The target is a GCN5 family acetyltransferase from Actinomycetes.

Target sequence: MRIAGAAVTLREFDRDDTGRAHDIVGDPRVTDQLSFDAKSLEEAEFMVAGIVERAHREPRTEFYLAVDHGGALVGFVRLGLAGVHAAKLGYAIRADRWGRGHATDAVRTVLGLGFGVLNLRRISAAIGPDNLASVAVVERLGFTREGRIRDHVFTNGAWRDSILYSLLQPEWEAAARGSRPR

Starting binder: SDAELFTPDFVRKGREVYRLYRQGQDAEDLINSYFSDEEVKELSRRYLKYLVKNDSFAPGMDFFI

Predicted complex (target, then binder):
């Protein structure tokens, strides 16, 4: 699939993305904010192959999309279906592309897929307490803080908490219509 | 390169090896039954190690930010 945002395009991964994907998931500046350690080039190849394979499953339960800006792979965004009409959001932007609104645009665009096309009721994100940039992205997009999940992630030899955020379909529908009430 | 060996057919077989390994079958027996080329078998061992590491860490395919 290919979905145009305001500045970015969300697209399917392909096997040719491995090197550029490794520039993102092999960078500790990026992965220190995520739920996994920095990956080697071979591990990035395995990751991309898995993403491509899971995209062809019937029924499809994972939408793991490349974030493209001007023909460059600048990040990824993921909806993992979990529970009844619900999904978990994840995303990352390449460290040298931070501060350009690409994360906000990618997340806004994938919310349109989740709520508008997949008819999801709820999308949640679990965010590291020190990941203030990701908190700002989801709060700007109207997510509500639900609480703190203790010892949620084990990365880089340590346990860390996550802050749980969520957005509901009626809230998204109201925001998507702009300033108009309901 | 390993990219040429990492075909869609390899991925399908490597995931089947992983599935059966989780059910208690021997990894080397499985790899030998699914593959014949020694370079492909070695790639399958590394792929199996990756799948074990990443599946047991995060149930399913979720990641958190």

All structures and outcomes here come from computation, and none was measured in an experiment.

Trial 1 puts Tyr50Glu + Ile65Phe into the starting binder and is predicted to impair binding. Neither version can be placed reliably on the target, so contacts cannot explain the difference. The start remains the current lead.

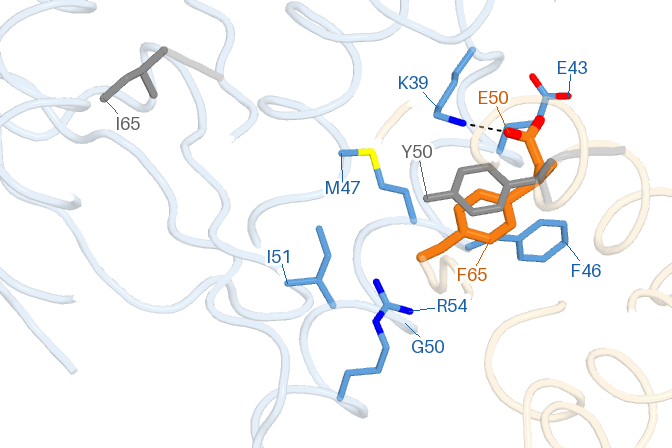
Tyr50Glu + Ile65Phe with the old binder laid onto the new pose, showing old side chains in gray, new ones in orange, and target residues including Glu43, Phe46 and Met47 in blue. Only one of the repeated predictions is pictured each time, with dashes for its possible hydrogen bonds; the description keeps to bonds found in a majority of the models.

Trial 2, Arg15Asp + Phe64Arg, is expected to help greatly and becomes the current lead. The binder now has a well-defined pose. Its Asp15, in helix 1, forms salt bridges with target Arg54 and Arg57, where arginine would presumably be repelled, though it also lies near target Glu53. In the binder's tail, Arg64 hydrogen bonds to target Gln33, Ser35, Asp161 and Ser162. Either mutation could account for the gain.

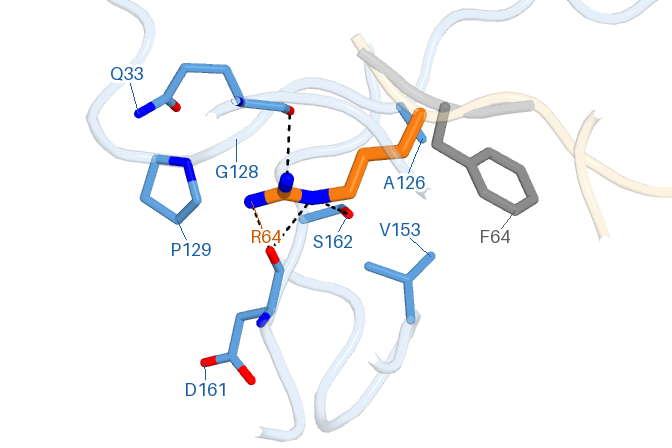
Phe64Arg among target Gln33, Val153, Asp161 and Ser162.

In trial 3, Leu51Glu + Ile65Val is far inferior by the score, and the pose becomes uncertain. Binder Leu51 only grazes target Arg54 in the current lead, whereas Ile65 nestles against target Leu89, Gly90, Tyr91 and Ile127. Valine may underfill that site, but the new glutamate could also be responsible.

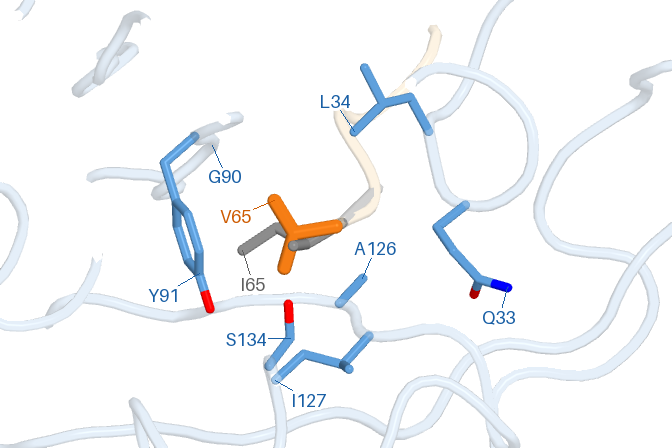
Ile65Val beside target Gly90, Tyr91 and Ile127.

Trial 4, Asp2Asn + Phe6Leu, is predicted to improve binding substantially, and both mutations are carried forward. Binder Asp2 sits near the like charge of target Glu42, while neutral Asn2 hydrogen bonds to Glu42 and Glu45. Leu6 keeps the phenylalanine's contacts with target Arg15, Glu45, Phe46 and Ala49. Relief of repulsion is the more visible explanation, although neither mutation is tested alone.

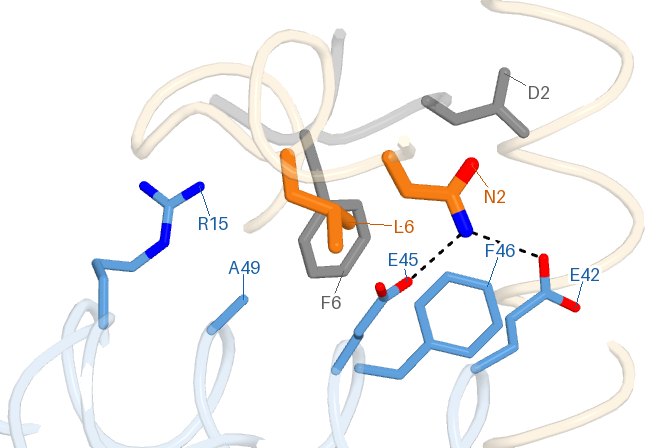
Asp2Asn + Phe6Leu with target Arg15, Glu42, Glu45, Phe46 and Ala49.

Val11Arg + Asp62Trp, in trial 5, is expected to hurt considerably. Binder Val11 rests against target Ala49 and Glu53. Arginine there pairs with Glu53 but approaches target Arg54 and Arg57, and binder Asp15 and Tyr47 lose their bonds to Arg54. Trp62 also gives up the salt bridge to target Lys88. The new ion pair apparently cannot offset these costs.

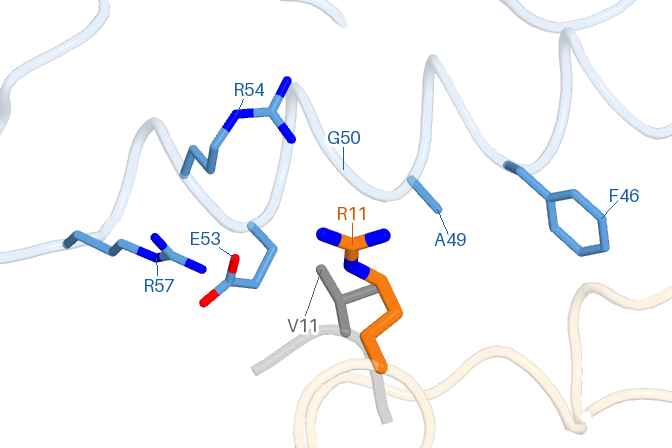
Val11Arg near target Ala49, Glu53, Arg54 and Arg57.

Trial 6 makes Tyr50Thr + Asn54Asp, which is predicted to impair binding severely and yields no reliable pose. In the current lead, Tyr50 lies across target Glu43, Phe46 and Met47, and Asn54 hydrogen bonds to target Lys39. Aspartate could in principle pair with that lysine, so losing the aromatic ring seems the likelier cause.

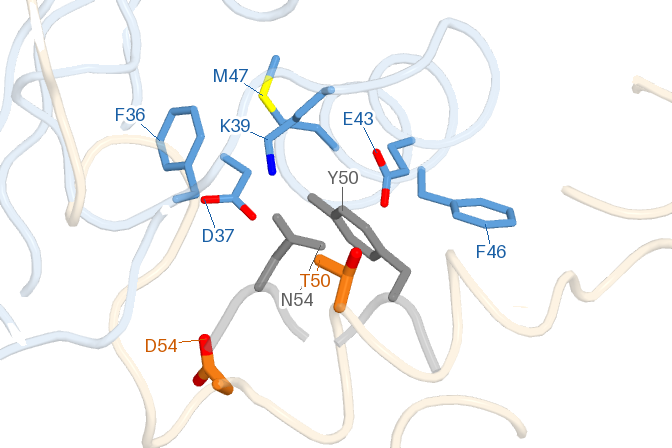
Tyr50Thr + Asn54Asp laid onto the earlier pose, near target Lys39, Glu43, Phe46 and Met47.

With Leu6Lys + Phe57Ile, trial 7 is far inferior by the score. Lys6 abandons the leucine's patch on the target helix, which binder Leu5 partly takes over. Phe57 reaches target Phe36, Lys39, Met47 and Tyr64, but isoleucine meets only Ser35 and Phe36. Both mutations plausibly cost hydrophobic packing.

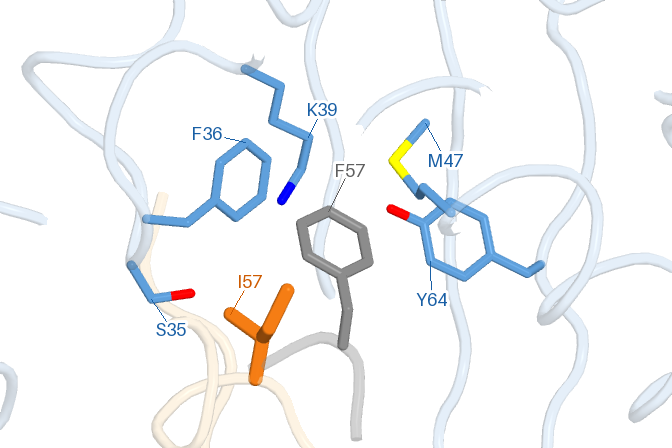
Phe57Ile with target Ser35, Phe36, Lys39, Met47 and Tyr64.

Trial 8, Arg12Tyr + Ile65Met, leaves predicted binding about the same, so the current lead stays. Tyr12 loses the salt bridge to target Glu53, while Met65 retains the isoleucine's packing against target Gly90, Tyr91 and Ile127. Unless the effects cancel, the bridge is dispensable and methionine is an adequate substitute.

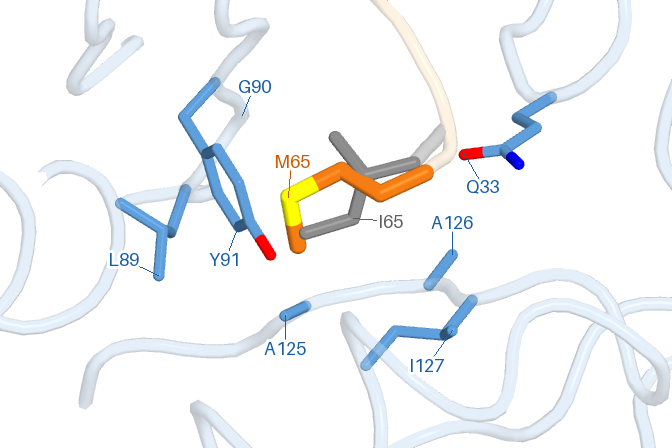
Ile65Met against target Gly90, Tyr91, Ala126 and Ile127.

In trial 9, Arg12Asn + Asp62Gln is roughly level by the score and is not kept. Asn12 trades the bridge to target Glu53 for a hydrogen bond to Arg57, and Gln62 merely brushes target Lys88. Neither original salt bridge looks essential, perhaps because ion pairs must compete with solvation by water.

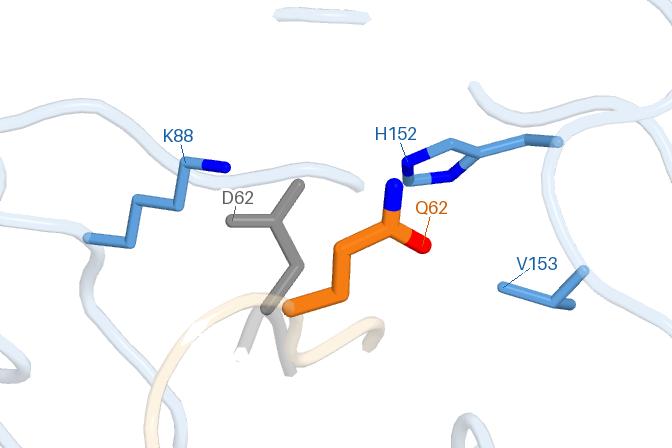
Asp62Gln next to target Lys88, His152 and Val153.

Leu6Asn + Arg46Tyr, trial 10, is expected to hurt badly, and the model no longer settles on a pose. Polar asparagine probably suits the leucine's site at target Phe46 and Ala49 poorly. Binder Arg46 also leans on target Phe46 and forms a salt bridge with Glu42, which tyrosine cannot reproduce.

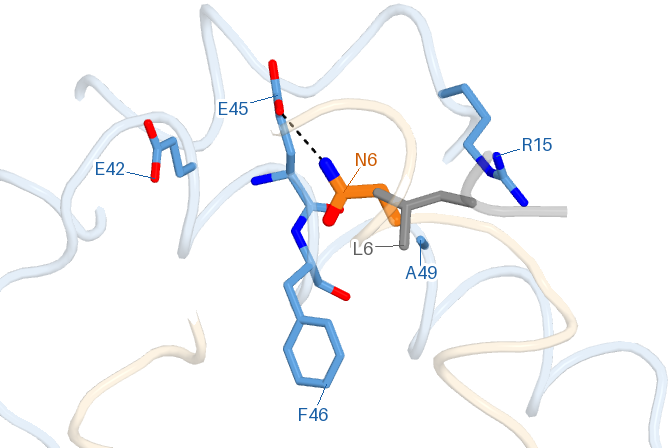
Leu6Asn with target Arg15, Glu45, Phe46 and Ala49.

Trial 11, Met61Arg + Arg64Ile, makes little difference to predicted binding, and the current lead stands. The pose shifts, Arg61 lacks the methionine's backbone hydrogen bond to target Arg78, and Ile64 holds none of the arginine's contacts. The contacts do not explain why this costs so little, but Arg64 appears replaceable.

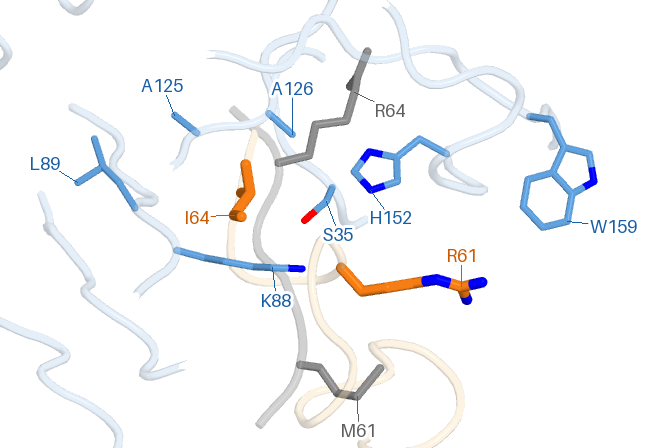
Met61Arg + Arg64Ile near target Ser35, Lys88, Ala126 and His152.

Trial 12 brings Asp55Pro + Met61Gly, which is superior by the score and becomes the current lead. Binder position 55 makes no lasting target contact before or after, and Gly61 keeps the backbone bond to target Arg78. The gains appear elsewhere: binder Tyr50 hydrogen bonds to the backbone of target Met47, Phe63 meets target Arg78, and Ile65 regains target Leu89. Proline's rigidity and glycine's freedom may help the loop seat itself.

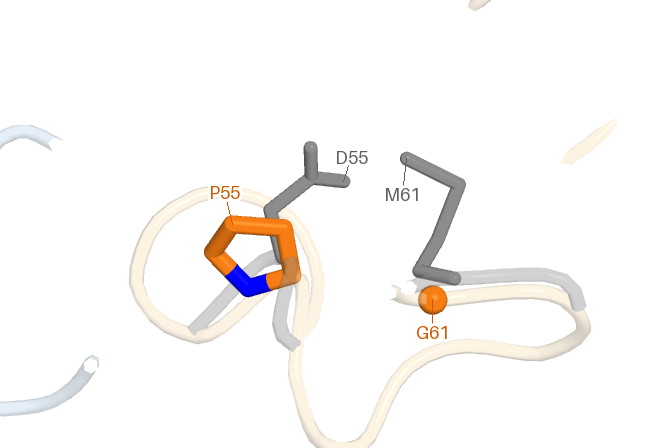
Asp55Pro + Met61Gly, with no target residue close enough to be drawn.

In trial 13, Leu6Phe + Asp15Leu is predicted to impair binding sharply. Phe6 keeps most of the leucine's contacts, but Leu15 loses the salt bridges to target Arg54 and Arg57, and binder Tyr47 and Pro59 also let go of Arg54. This points to the lost negative charge, though phenylalanine may contribute.

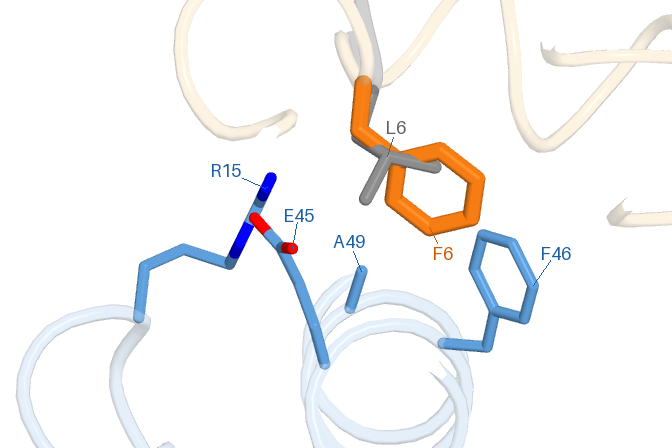
Leu6Phe beside target Arg15, Glu45, Phe46 and Ala49.

Trial 14, Ala3Trp + Arg12Tyr, is far inferior by the score. Where Ala3 hardly reaches the target, tryptophan covers target Arg15, Glu45, Val48 and Ala49, yet binder Leu6, Tyr47 and Tyr50 lose hydrogen bonds. Tyr12 again drops the bridge to target Glu53. Since that is tolerated in trial 8, displacement by the bulky tryptophan is the likelier explanation.

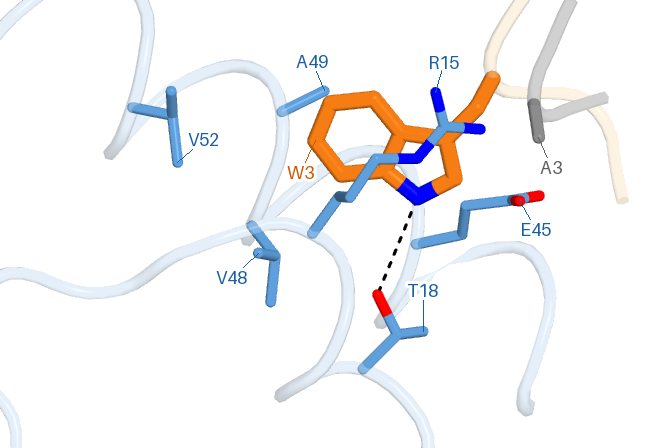
Ala3Trp against target Arg15, Glu45, Val48 and Ala49.

Thr7Trp + Gly60His is expected to hurt in trial 15. Unlike the threonine, Trp7 engages target Arg15, Glu45, Phe46 and Ala49, the patch that binder Leu6 already uses, and Asn2 and Leu6 lose their hydrogen bonds. His60, like the glycine, only skims the target. The added bulk seems to disrupt more than it contributes.

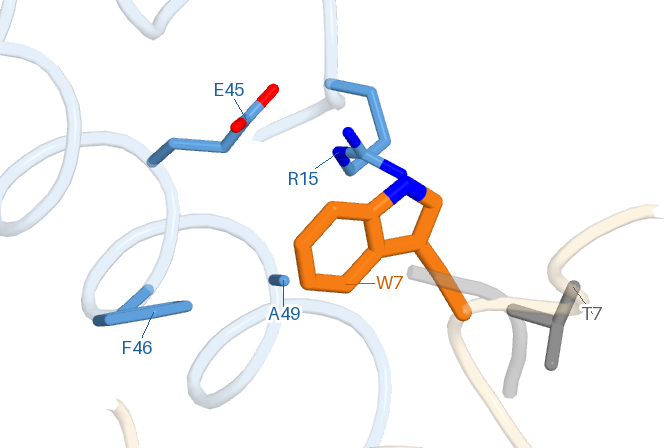
Thr7Trp with target Arg15, Glu45, Phe46 and Ala49.

Trial 16, Leu6His + Tyr47Arg, is predicted to impair binding. His6 preserves the leucine's contacts, and Arg47 still lies on target Phe46. However, the tyrosine's hydrogen bond to target Arg54 gives way to neighboring positive charges, a likely penalty. Binder Asn2 and Tyr50 also lose hydrogen bonds to target Glu45 and Met47, respectively.

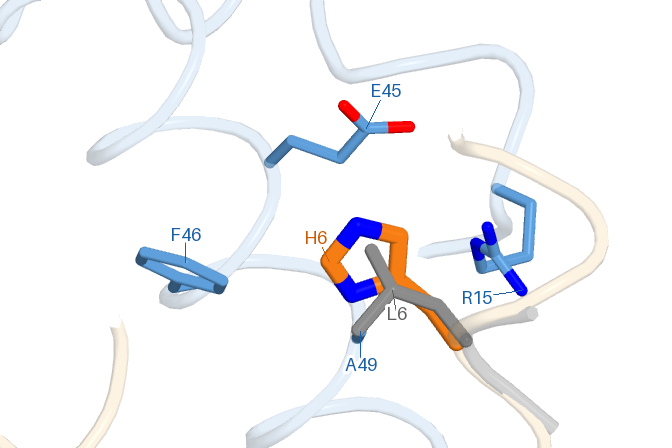
Leu6His near target Arg15, Glu45, Phe46 and Ala49.

In trial 17, Ser56Ala + Arg64Glu is about equal by the score and is not adopted. Ala56 loses the hydrogen bond to target Ser35. Glu64 keeps the backbone bonds to that serine, adds a side-chain bond to it, and rests against target Ala126, His152 and Val153. Tolerating a reversal suggests that charge matters little at binder position 64.

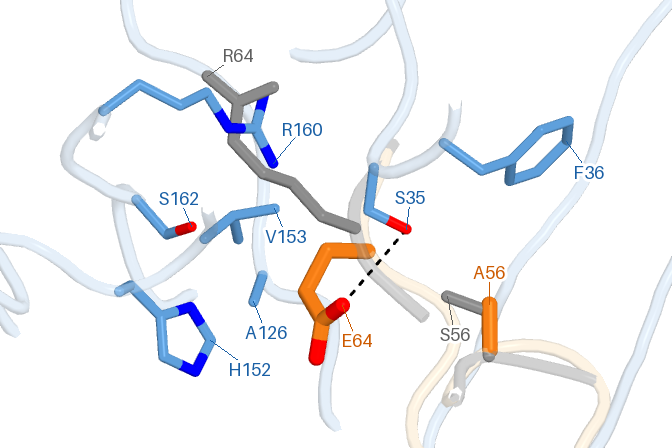
Ser56Ala + Arg64Glu among target Ser35, Phe36, His152 and Val153.

The best design overall comes from trial 12 and carries Asp2Asn + Phe6Leu + Arg15Asp + Asp55Pro + Met61Gly + Phe64Arg. It is far superior to the start by the score, and its interface is predicted with confidence.

Final binder: SNAELLTPDFVRKGDEVYRLYRQGQDAEDLINSYFSDEEVKELSRRYLKYLVKNPSFAPGGDFRI

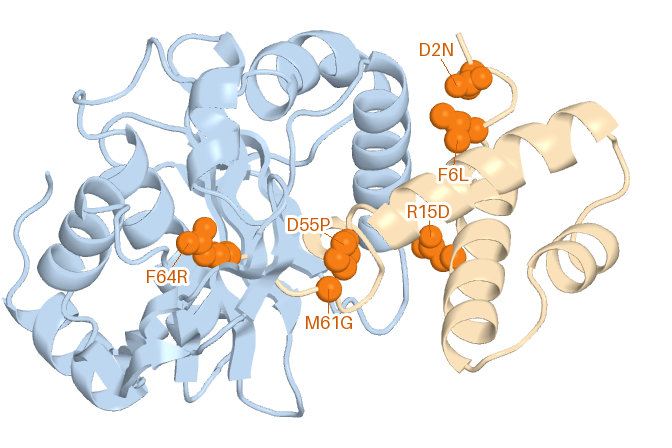
The whole final complex, with the target pale blue, the binder pale orange, and side chains that differ from the start as orange spheres.

The predictions favor a binder that matches the changing charge along the target helix: neutral, polar Asn2 beside target Glu42 and Glu45, and acidic Asp15 facing target Arg54 and Arg57. They also favor covering target Phe46 and its neighbors with Leu6, Arg46, Tyr47 and Tyr50. In the tail, aromatic Phe57 and Phe63 pack around target Phe36, and isoleucine or methionine at position 65 suits target Tyr91 and Ile127. Pro55 and Gly61 together appear to support that loop, while binder positions 12, 62 and 64 accept quite different side chains.

Because the mutations come in pairs, these individual preferences are inferences. With that caveat, the predictions argue against placing positive charge near target Arg54, putting tryptophan at binder position 3 or 7, making position 6 polar, or removing the rings at positions 47, 50 and 57.